How does a small protein grip a surface made of a greasy beta strand bordered by charges? It has to satisfy backbone hydrogen bonds, cover nonpolar side chains and avoid stranding polar groups away from water. The target here is a heme-binding protein from Marinobacter nauticus, and the binder is a 94-residue miniprotein. All structures and binding outcomes below come from a prediction model, and none was measured.

Target: MQLVQAAVAKAEALDLKIAVSLASPSGEVVAFVKMHGALLVSVEMSEIKARSAAGLGIDAEVTEKMLDSFPLRVRDGLLRTKSVCLVRGGLPIFYKGALVGGMGVSGGTEEQDLECARESLCSVPDFSTRPI

Starting binder: SSPEQAKVLVELLKPFLKKLEELGGEEPKPVEVVVDEKTARTAYDFFKKHAELFEDVDYIVFLPGKLDGGPYSVTLFVSKEALKKLIEKVEKKA

Modelled complex:
């Protein structure tokens, strides 16, 4: 709950209307918030971003670099799922060094979405975006 | 299925209406209902399929799982009138 509240607080400071999803490593959403005025597309995008970060343990920028090494057929196949996302705004969640899930934020620009997610994970004790 | 999920959601939404009636007033208020995991998950899944029905709800929180503790719950920030309309719309899906 604290992670979601922190992301929303940052969005309010930026005058944004966002949706936030937290996903487990299995890809299930474990927490979700939609702010008043957030677009319906942000609901789905927040989940896709969270699932990708949770399942891969890395952000979209690193995911893109990984996929650049794959044949186009493989890259396209993976990107047609809702489990791999190249749109920024998702970060892996580490708790005391262990991957416990992923956070996805949608509703602003890619940088604003990342800022909300980053602020959240940096503001709550023992959580981080990296394994240490 | 959507009809089965709608039935679960109607039963979930009745406690929200009861709580809003107990609090009084017509303005939107945040109300939380603690539920079991299956109910929270079903409510979230229904919301994902039918999010347009919730357009008059001011703020929506679903806790259908646990990352770091806490109860499974659904929270709506909603007026009594908007909630009654939501219940009617969901009943049509059941």
């Amino acid at each position: 709950m604290q992670l979601v509240q922190a992301a929303v607080a940052k969005a309010e400071a930026l005058d944004l209307k966002i949706a936030v999803s937290l996903a487990s490593p299995s890809g299930e959403v474990v927490a979700f918030v939609k702010m008043h005025g957030a677009l319906l597309v942000s609901v789905e995008m927040s989940e896709i971003k969270a699932r990708s970060a949770a399942g891969l343990g890395i952000d979209a920028e690193v995911t893109e670099k990984m996929l650049d090494s794959f044949p186009l057929r493989v890259r396209d196949g993976l990107l047609r799922t809702k489990s791999v996302c190249l749109v920024r705004g998702g970060l892996p969640i580490f708790y005391k060094g262990a991957l416990v899930g992923g956070m996805g934020v949608s509703g602003g620009t890619e940088e604003q979405d990342l800022e909300c997610a980053r602020e959240s994970l940096c503001s709550v004790p023992d959580f981080s975006t990296r394994p240490i | 299925s959507s009809p089965e999920q709608a039935k679960v959601l109607v039963e979930l939404l009745k406690p929200f209406l009861k709580k809003l009636e107990e609090l009084g007033g017509e303005e939107p208020k945040p109300v939380e209902v603690v539920v079991d995991e299956k109910t929270a998950r079903t409510a979230y899944d229904f919301f994902k399929k039918h999010a347009e029905l919730f357009e008059d709800v001011d703020y929506i929180v679903f806790l259908p799982g646990k990352l770091d503790g806490g109860p499974y719950s659904v929270t709506l920030f909603v007026s009594k009138e908007a909630l009654k309309k939501l219940i009617e719309k969901v009943e049509k899906k059941a």

The binder's second strand pairs with the target between V30 and H36, while its second helix lies against target V29, F32 and V43. Substitutions always refer to the binder, and each design is built on and compared with the best design so far.

## Design 1

Binder Y44 covers target V29 and F32 and hydrogen-bonds to E47, while G65 bonds to the target's V30 backbone. What does Y44W+G65L do?

Prediction: The effect is strongly negative, and no reliable pose emerges. Either larger side chain may crowd the interface.

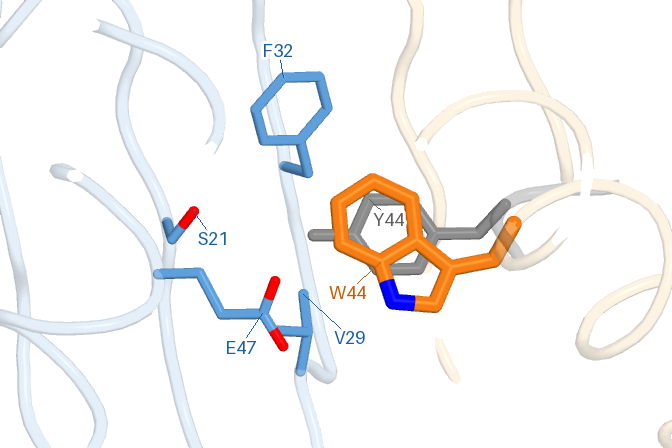
Y44W near target V29, F32 and E47, with the old side chain gray, the new one orange and the target blue. Dashes in these pictures mark polar contacts in a single prediction; the text goes by what most predictions agree on, which may be fewer bonds.

## Design 2

Binder V61 touches target M1 and V33, L67 sits against L22, V30 and V100, and D68 grazes M1 and F127. How does V61L+L67V+D68R fare?

Prediction: It is computed to be very unfavorable, with no dependable placement. The shorter valine may underfill its nonpolar patch, though all three substitutions are suspects.

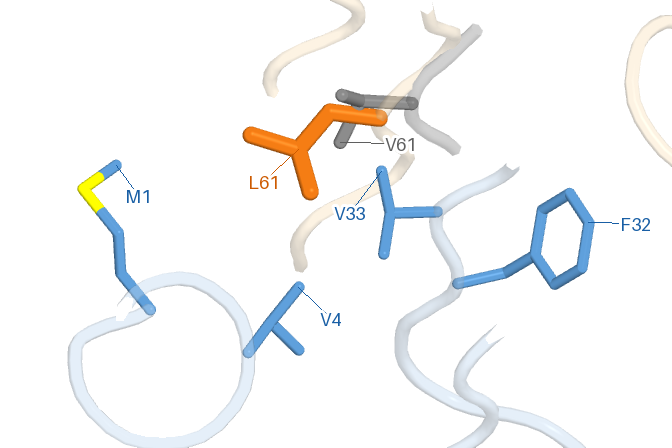
V61L near target M1 and V33.

## Design 3

Binder D58 and F62 pair with the backbone of target H36 and F32. F62 also contacts the F32 ring, and Y59 lies on V33 and M35. What follows from D58E+Y59W+F62R?

Prediction: The effect is sharply negative and the pose uncertain. Arginine plausibly suits F32 less than an aromatic ring does.

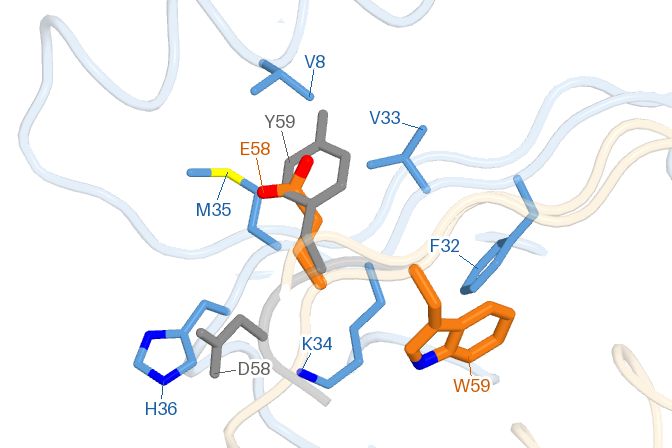
Y59W and D58E near target V33, M35 and H36.

## Design 4

Binder L63 touches target M1 and A31, and P64 touches V29 and V30. What about L63W+P64E?

Prediction: The effect is negative. W63 takes over target V29 and V30, while E64 bonds to the backbone from M1 to V4. Binder I60 and G65 lose their backbone bonds, suggesting that the new contacts come at the expense of strand pairing.

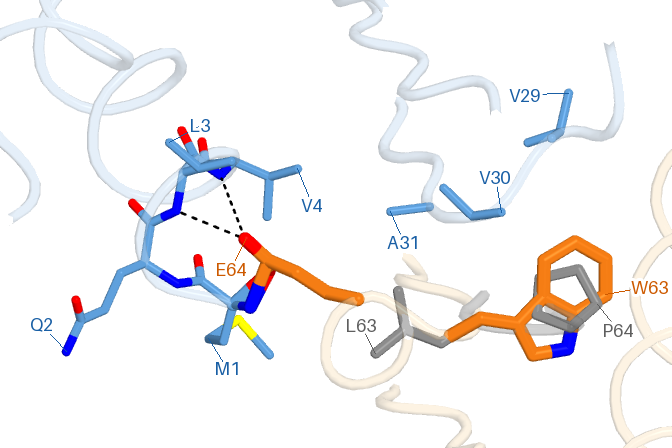
P64E and L63W near target M1 to V4, V29 and V30.

## Design 5

Binder Y44 and F47 both lie against target F32, and I60 pairs with the K34 backbone. What happens with Y44Q+F47L+I60D?

Prediction: This is computed to be highly unfavorable, without a trustworthy pose. Removing two rings may uncover F32, and aspartate is a poor strand former.

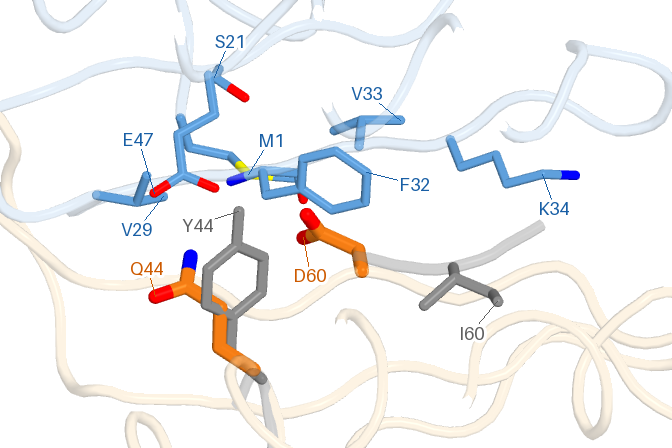
I60D and Y44Q near target F32, K34 and E47.

## Design 6

Binder A51 brushes target L40, V61 meets M1 and V33, and L67 meets L22, V30 and V100. How does A51Q+V61I+L67I compare?

Prediction: The effect is positive, and all three are carried forward. Q51 reaches target L40 and V43, I61 keeps valine's partners, and I67 adds F127. Broader nonpolar contact may outweigh losing Y44's bond to target E47 and F47's contact with target V43.

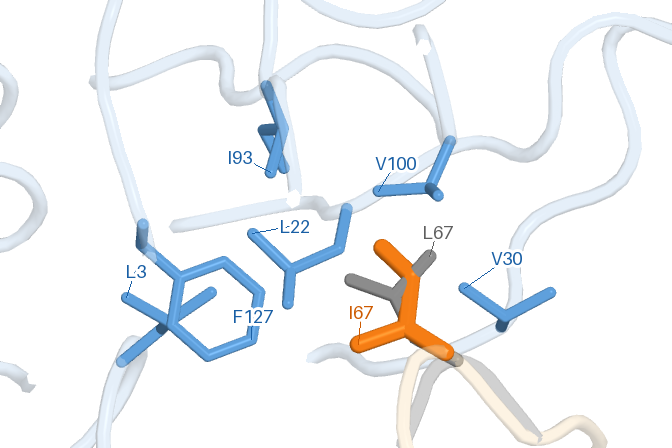
L67I among target L22, V30, V100 and F127.

## Design 7

Binder Y44 rests on target V29 and F32, G65 pairs with V30, and I67 occupies the patch around V100. What does Y44E+G65L+I67V bring?

Prediction: A large negative effect, with no credible pose. Glutamate could repel target E47, but the other substitutions also appeared in unfavorable designs.

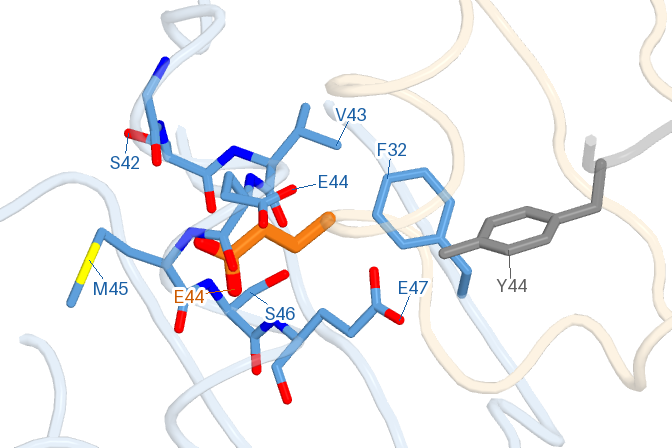
Y44E near target F32, V43 and E47.

## Design 8

Binder E55 bonds through its backbone to target H36, and I67 contacts L22, V30, V100 and F127. Does E55T+I67V matter?

Prediction: It is computed to be strongly unfavorable, leaving the pose unresolved. Valine at 67 again accompanies a loss, hinting that the patch needs more bulk, although valine is never tested alone.

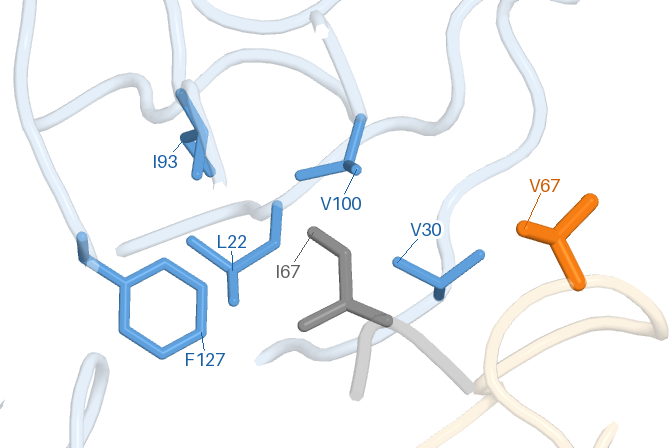
I67V among target L22, V30, V100 and F127.

## Design 9

Binder Q51 lies along target L40 and V43, and L63 touches M1 and A31. What comes of Q51Y+L63D?

Prediction: The effect is heavily negative, and the binder is not placed reliably. Tyrosine may be too bulky, or aspartate's charge costly to bury.

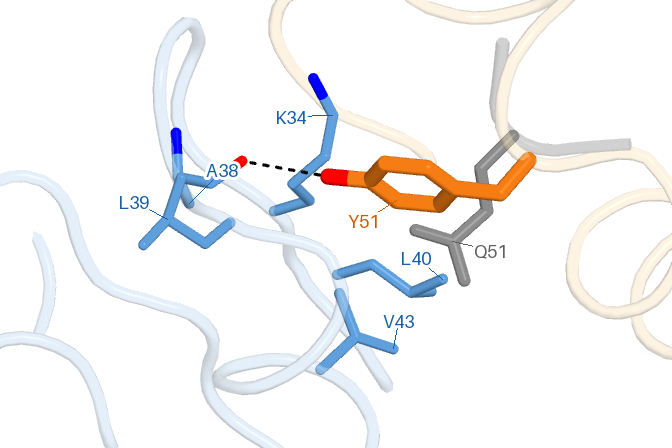
Q51Y near target L40 and V43.

## Design 10

Binder F62 meets target F32 with both backbone and ring, K66 skims V30, and D68 touches F127. How does F62W+K66N+D68P do?

Prediction: It is computed to be very unfavorable, with no clear pose. Tryptophan may not fit beside target F32, or proline may distort the binder's loop.

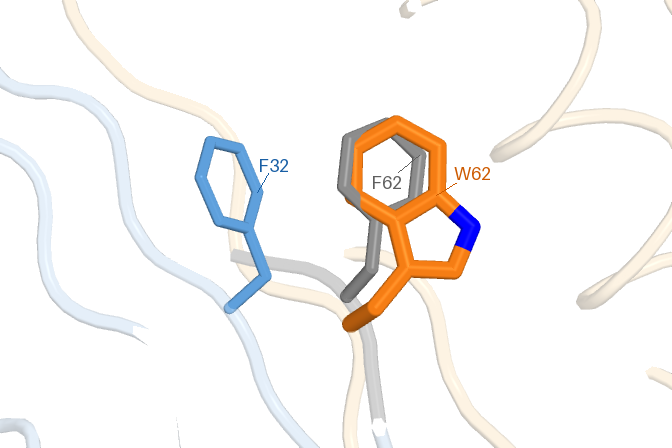
F62W beside target F32.

## Design 11

Binder K48 touches target V43 and forms salt bridges with target E44 and E47. Y59 only grazes target K34 to H36, and G65 pairs with V30. What of K48Y+Y59I+G65F?

Prediction: The effect is strongly negative and the placement doubtful. Tyrosine cannot replace lysine's charge, and position 65 may lack room for a side chain.

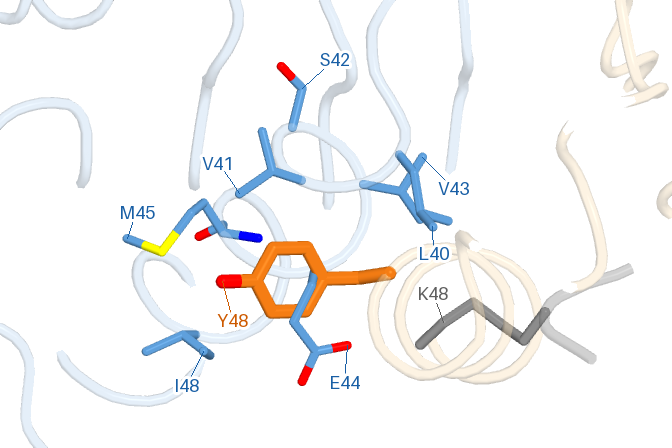
K48Y near target V43 and E44.

## Design 12

Binder I61 contacts target M1 and V33, and F62 contacts F32. Where does I61F+F62L lead?

Prediction: To a large negative effect. F61 touches target V4 and V33, while L62 keeps only its backbone bond. Binder D58 gains a bond to target H36, but L63 leaves A31 and I67 leaves V100, suggesting a looser fit.

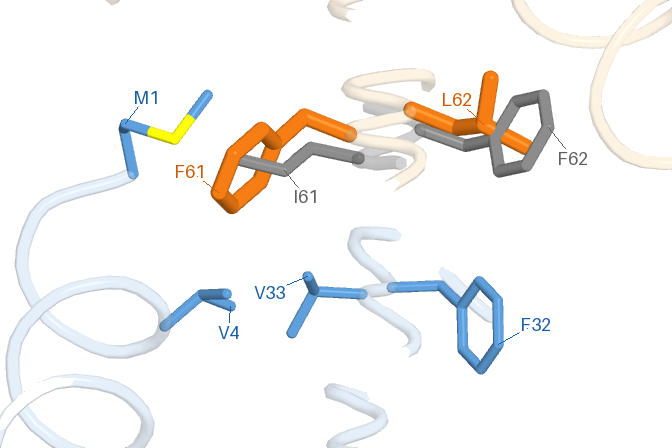
I61F and F62L near target V4, F32 and V33.

## Design 13

Binder D58, I61 and F62 meet target H36, V33 and F32, respectively. What does D58Y+I61V+F62S do to this strand?

Prediction: The change is computed to be highly unfavorable, and no convincing pose remains. Valine served at 61 in the starting binder, so suspicion falls more on the small, polar S62 or the bulky Y58.

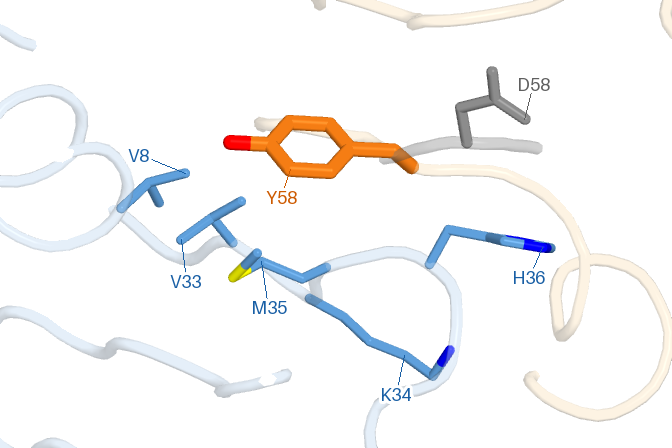
D58Y near target M35 and H36.

## Design 14

Binder E55 holds target H36 through its backbone, and F62 lies against F32. How does E55Y+F62L fare?

Prediction: The effect is negative. Both positions keep their contacts, and binder Y44 regains its bond to target E47, so contacts alone do not explain the loss. Leucine may match F32 less well than a flat ring.

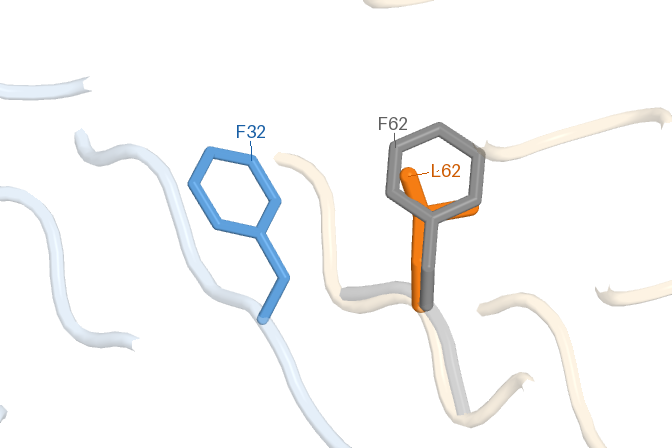
F62L beside target F32.

## Design 15

Binder E55 bonds to target H36, and I61 covers M1 and V33. What results from E55D+I61H?

Prediction: It is computed to be strongly unfavorable. D55 keeps the bond, but H61 retains only target V33. Binder L63 loses target A31, while I67 gains I93. A polar ring may suit this greasy spot poorly.

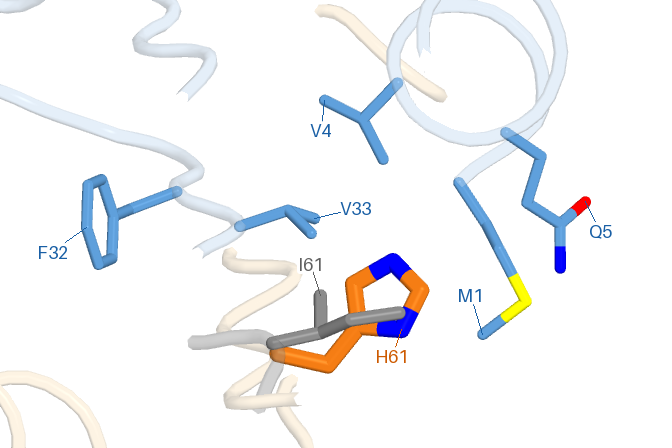
I61H near target M1, Q5 and V33.

## Design 16

Binder Y44 covers target V29 and F32, and Q51 touches L40 and V43. What about Y44V+Q51M?

Prediction: The effect is sharply negative, without a dependable pose. Every design replacing Y44 has lost ground, suggesting that tyrosine's particular shape matters, though each carried other substitutions.

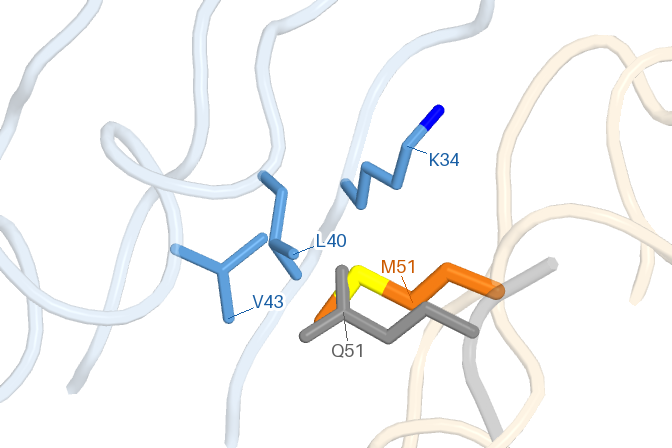
Q51M near target L40 and V43.

## Design 17

Binder E55 makes its backbone bond to target H36, while G70 has no steady partner. How does E55D+G70S compare?

Prediction: It is computed to be favorable, and both are kept. D55 preserves the bond, S70 brushes target M1, and I67 reaches I93, although K48 loses its bridge to target E44. These shifts do not clearly explain the gain, but they make H61 the likelier problem in design 15.

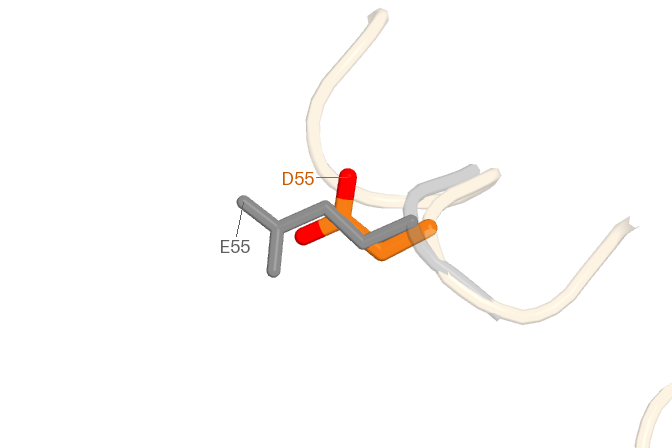
E55D, with no target residue close enough to be drawn.

## Design 18

Binder E32, in the first strand, grazes target M1, and L63 touches M1 and A31. What does E32P+L63N do?

Prediction: The effect is positive, and both are carried forward. P32 has no steady contact, while N63 hydrogen-bonds to target Q2. Binder D68 now touches target Q2 and bonds to the L3 backbone, and I61 trades M1 for Q5. A neutral amide may help engage the target's N-terminus, though proline could also contribute.

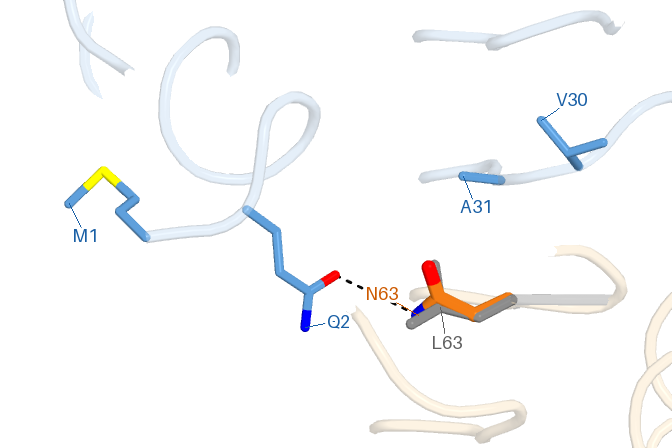
L63N near target M1, Q2 and A31.

## Design 19

Binder P30 has no steady target contact, and D58 pairs with the target's H36 backbone. What follows from P30V+D58N?

Prediction: The effect is about neutral, and neither is kept. Binder V30 makes no steady contact either, and N58 preserves the backbone bond, which apparently does not need the charge.

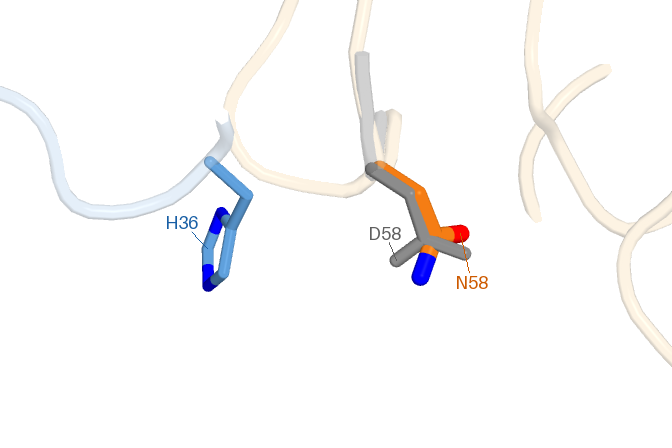
D58N beside target H36.

## What the target wants

The best design is design 18, carrying E32P+A51Q+E55D+V61I+L63N+L67I+G70S. It is predicted to bind far better than the starting binder, with a confidently modelled interface.

Final binder: SSPEQAKVLVELLKPFLKKLEELGGEEPKPVPVVVDEKTARTAYDFFKKHQELFDDVDYIIFNPGKIDGSPYSVTLFVSKEALKKLIEKVEKKA

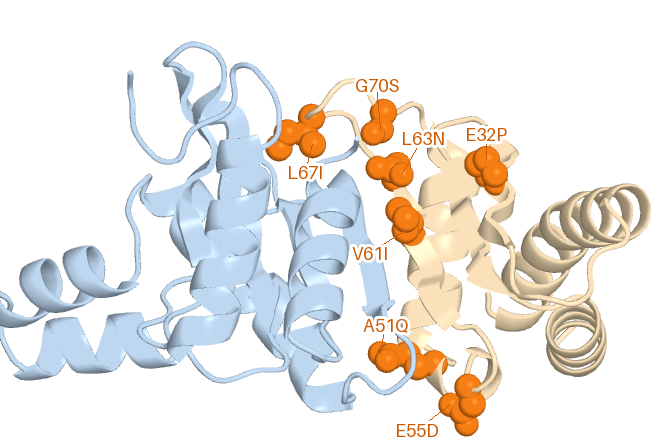
The final complex, with the target pale blue, the binder pale orange and side chains that differ from the start as orange spheres.

The predictions favor intact backbone pairing from binder positions 58, 60, 62 and 65 to target H36, K34, F32 and V30. Over this pairing, they favor binder Y44, F47 and F62 around target F32, and isoleucines at 61 and 67 against target V33 and the V30 and V100 patch.

At the edges, they favor polar side chains. Binder R41 and K48 pair with target E28 and E47, Q51 lies along V43, and N63, D68 and S70 engage the target's Q2 and L3.

The predictions argue against replacing Y44 or F62, putting rings at 61, adding bulk at 65 or shortening 67 to valine. Because substitutions always came in groups, each of these preferences remains an inference.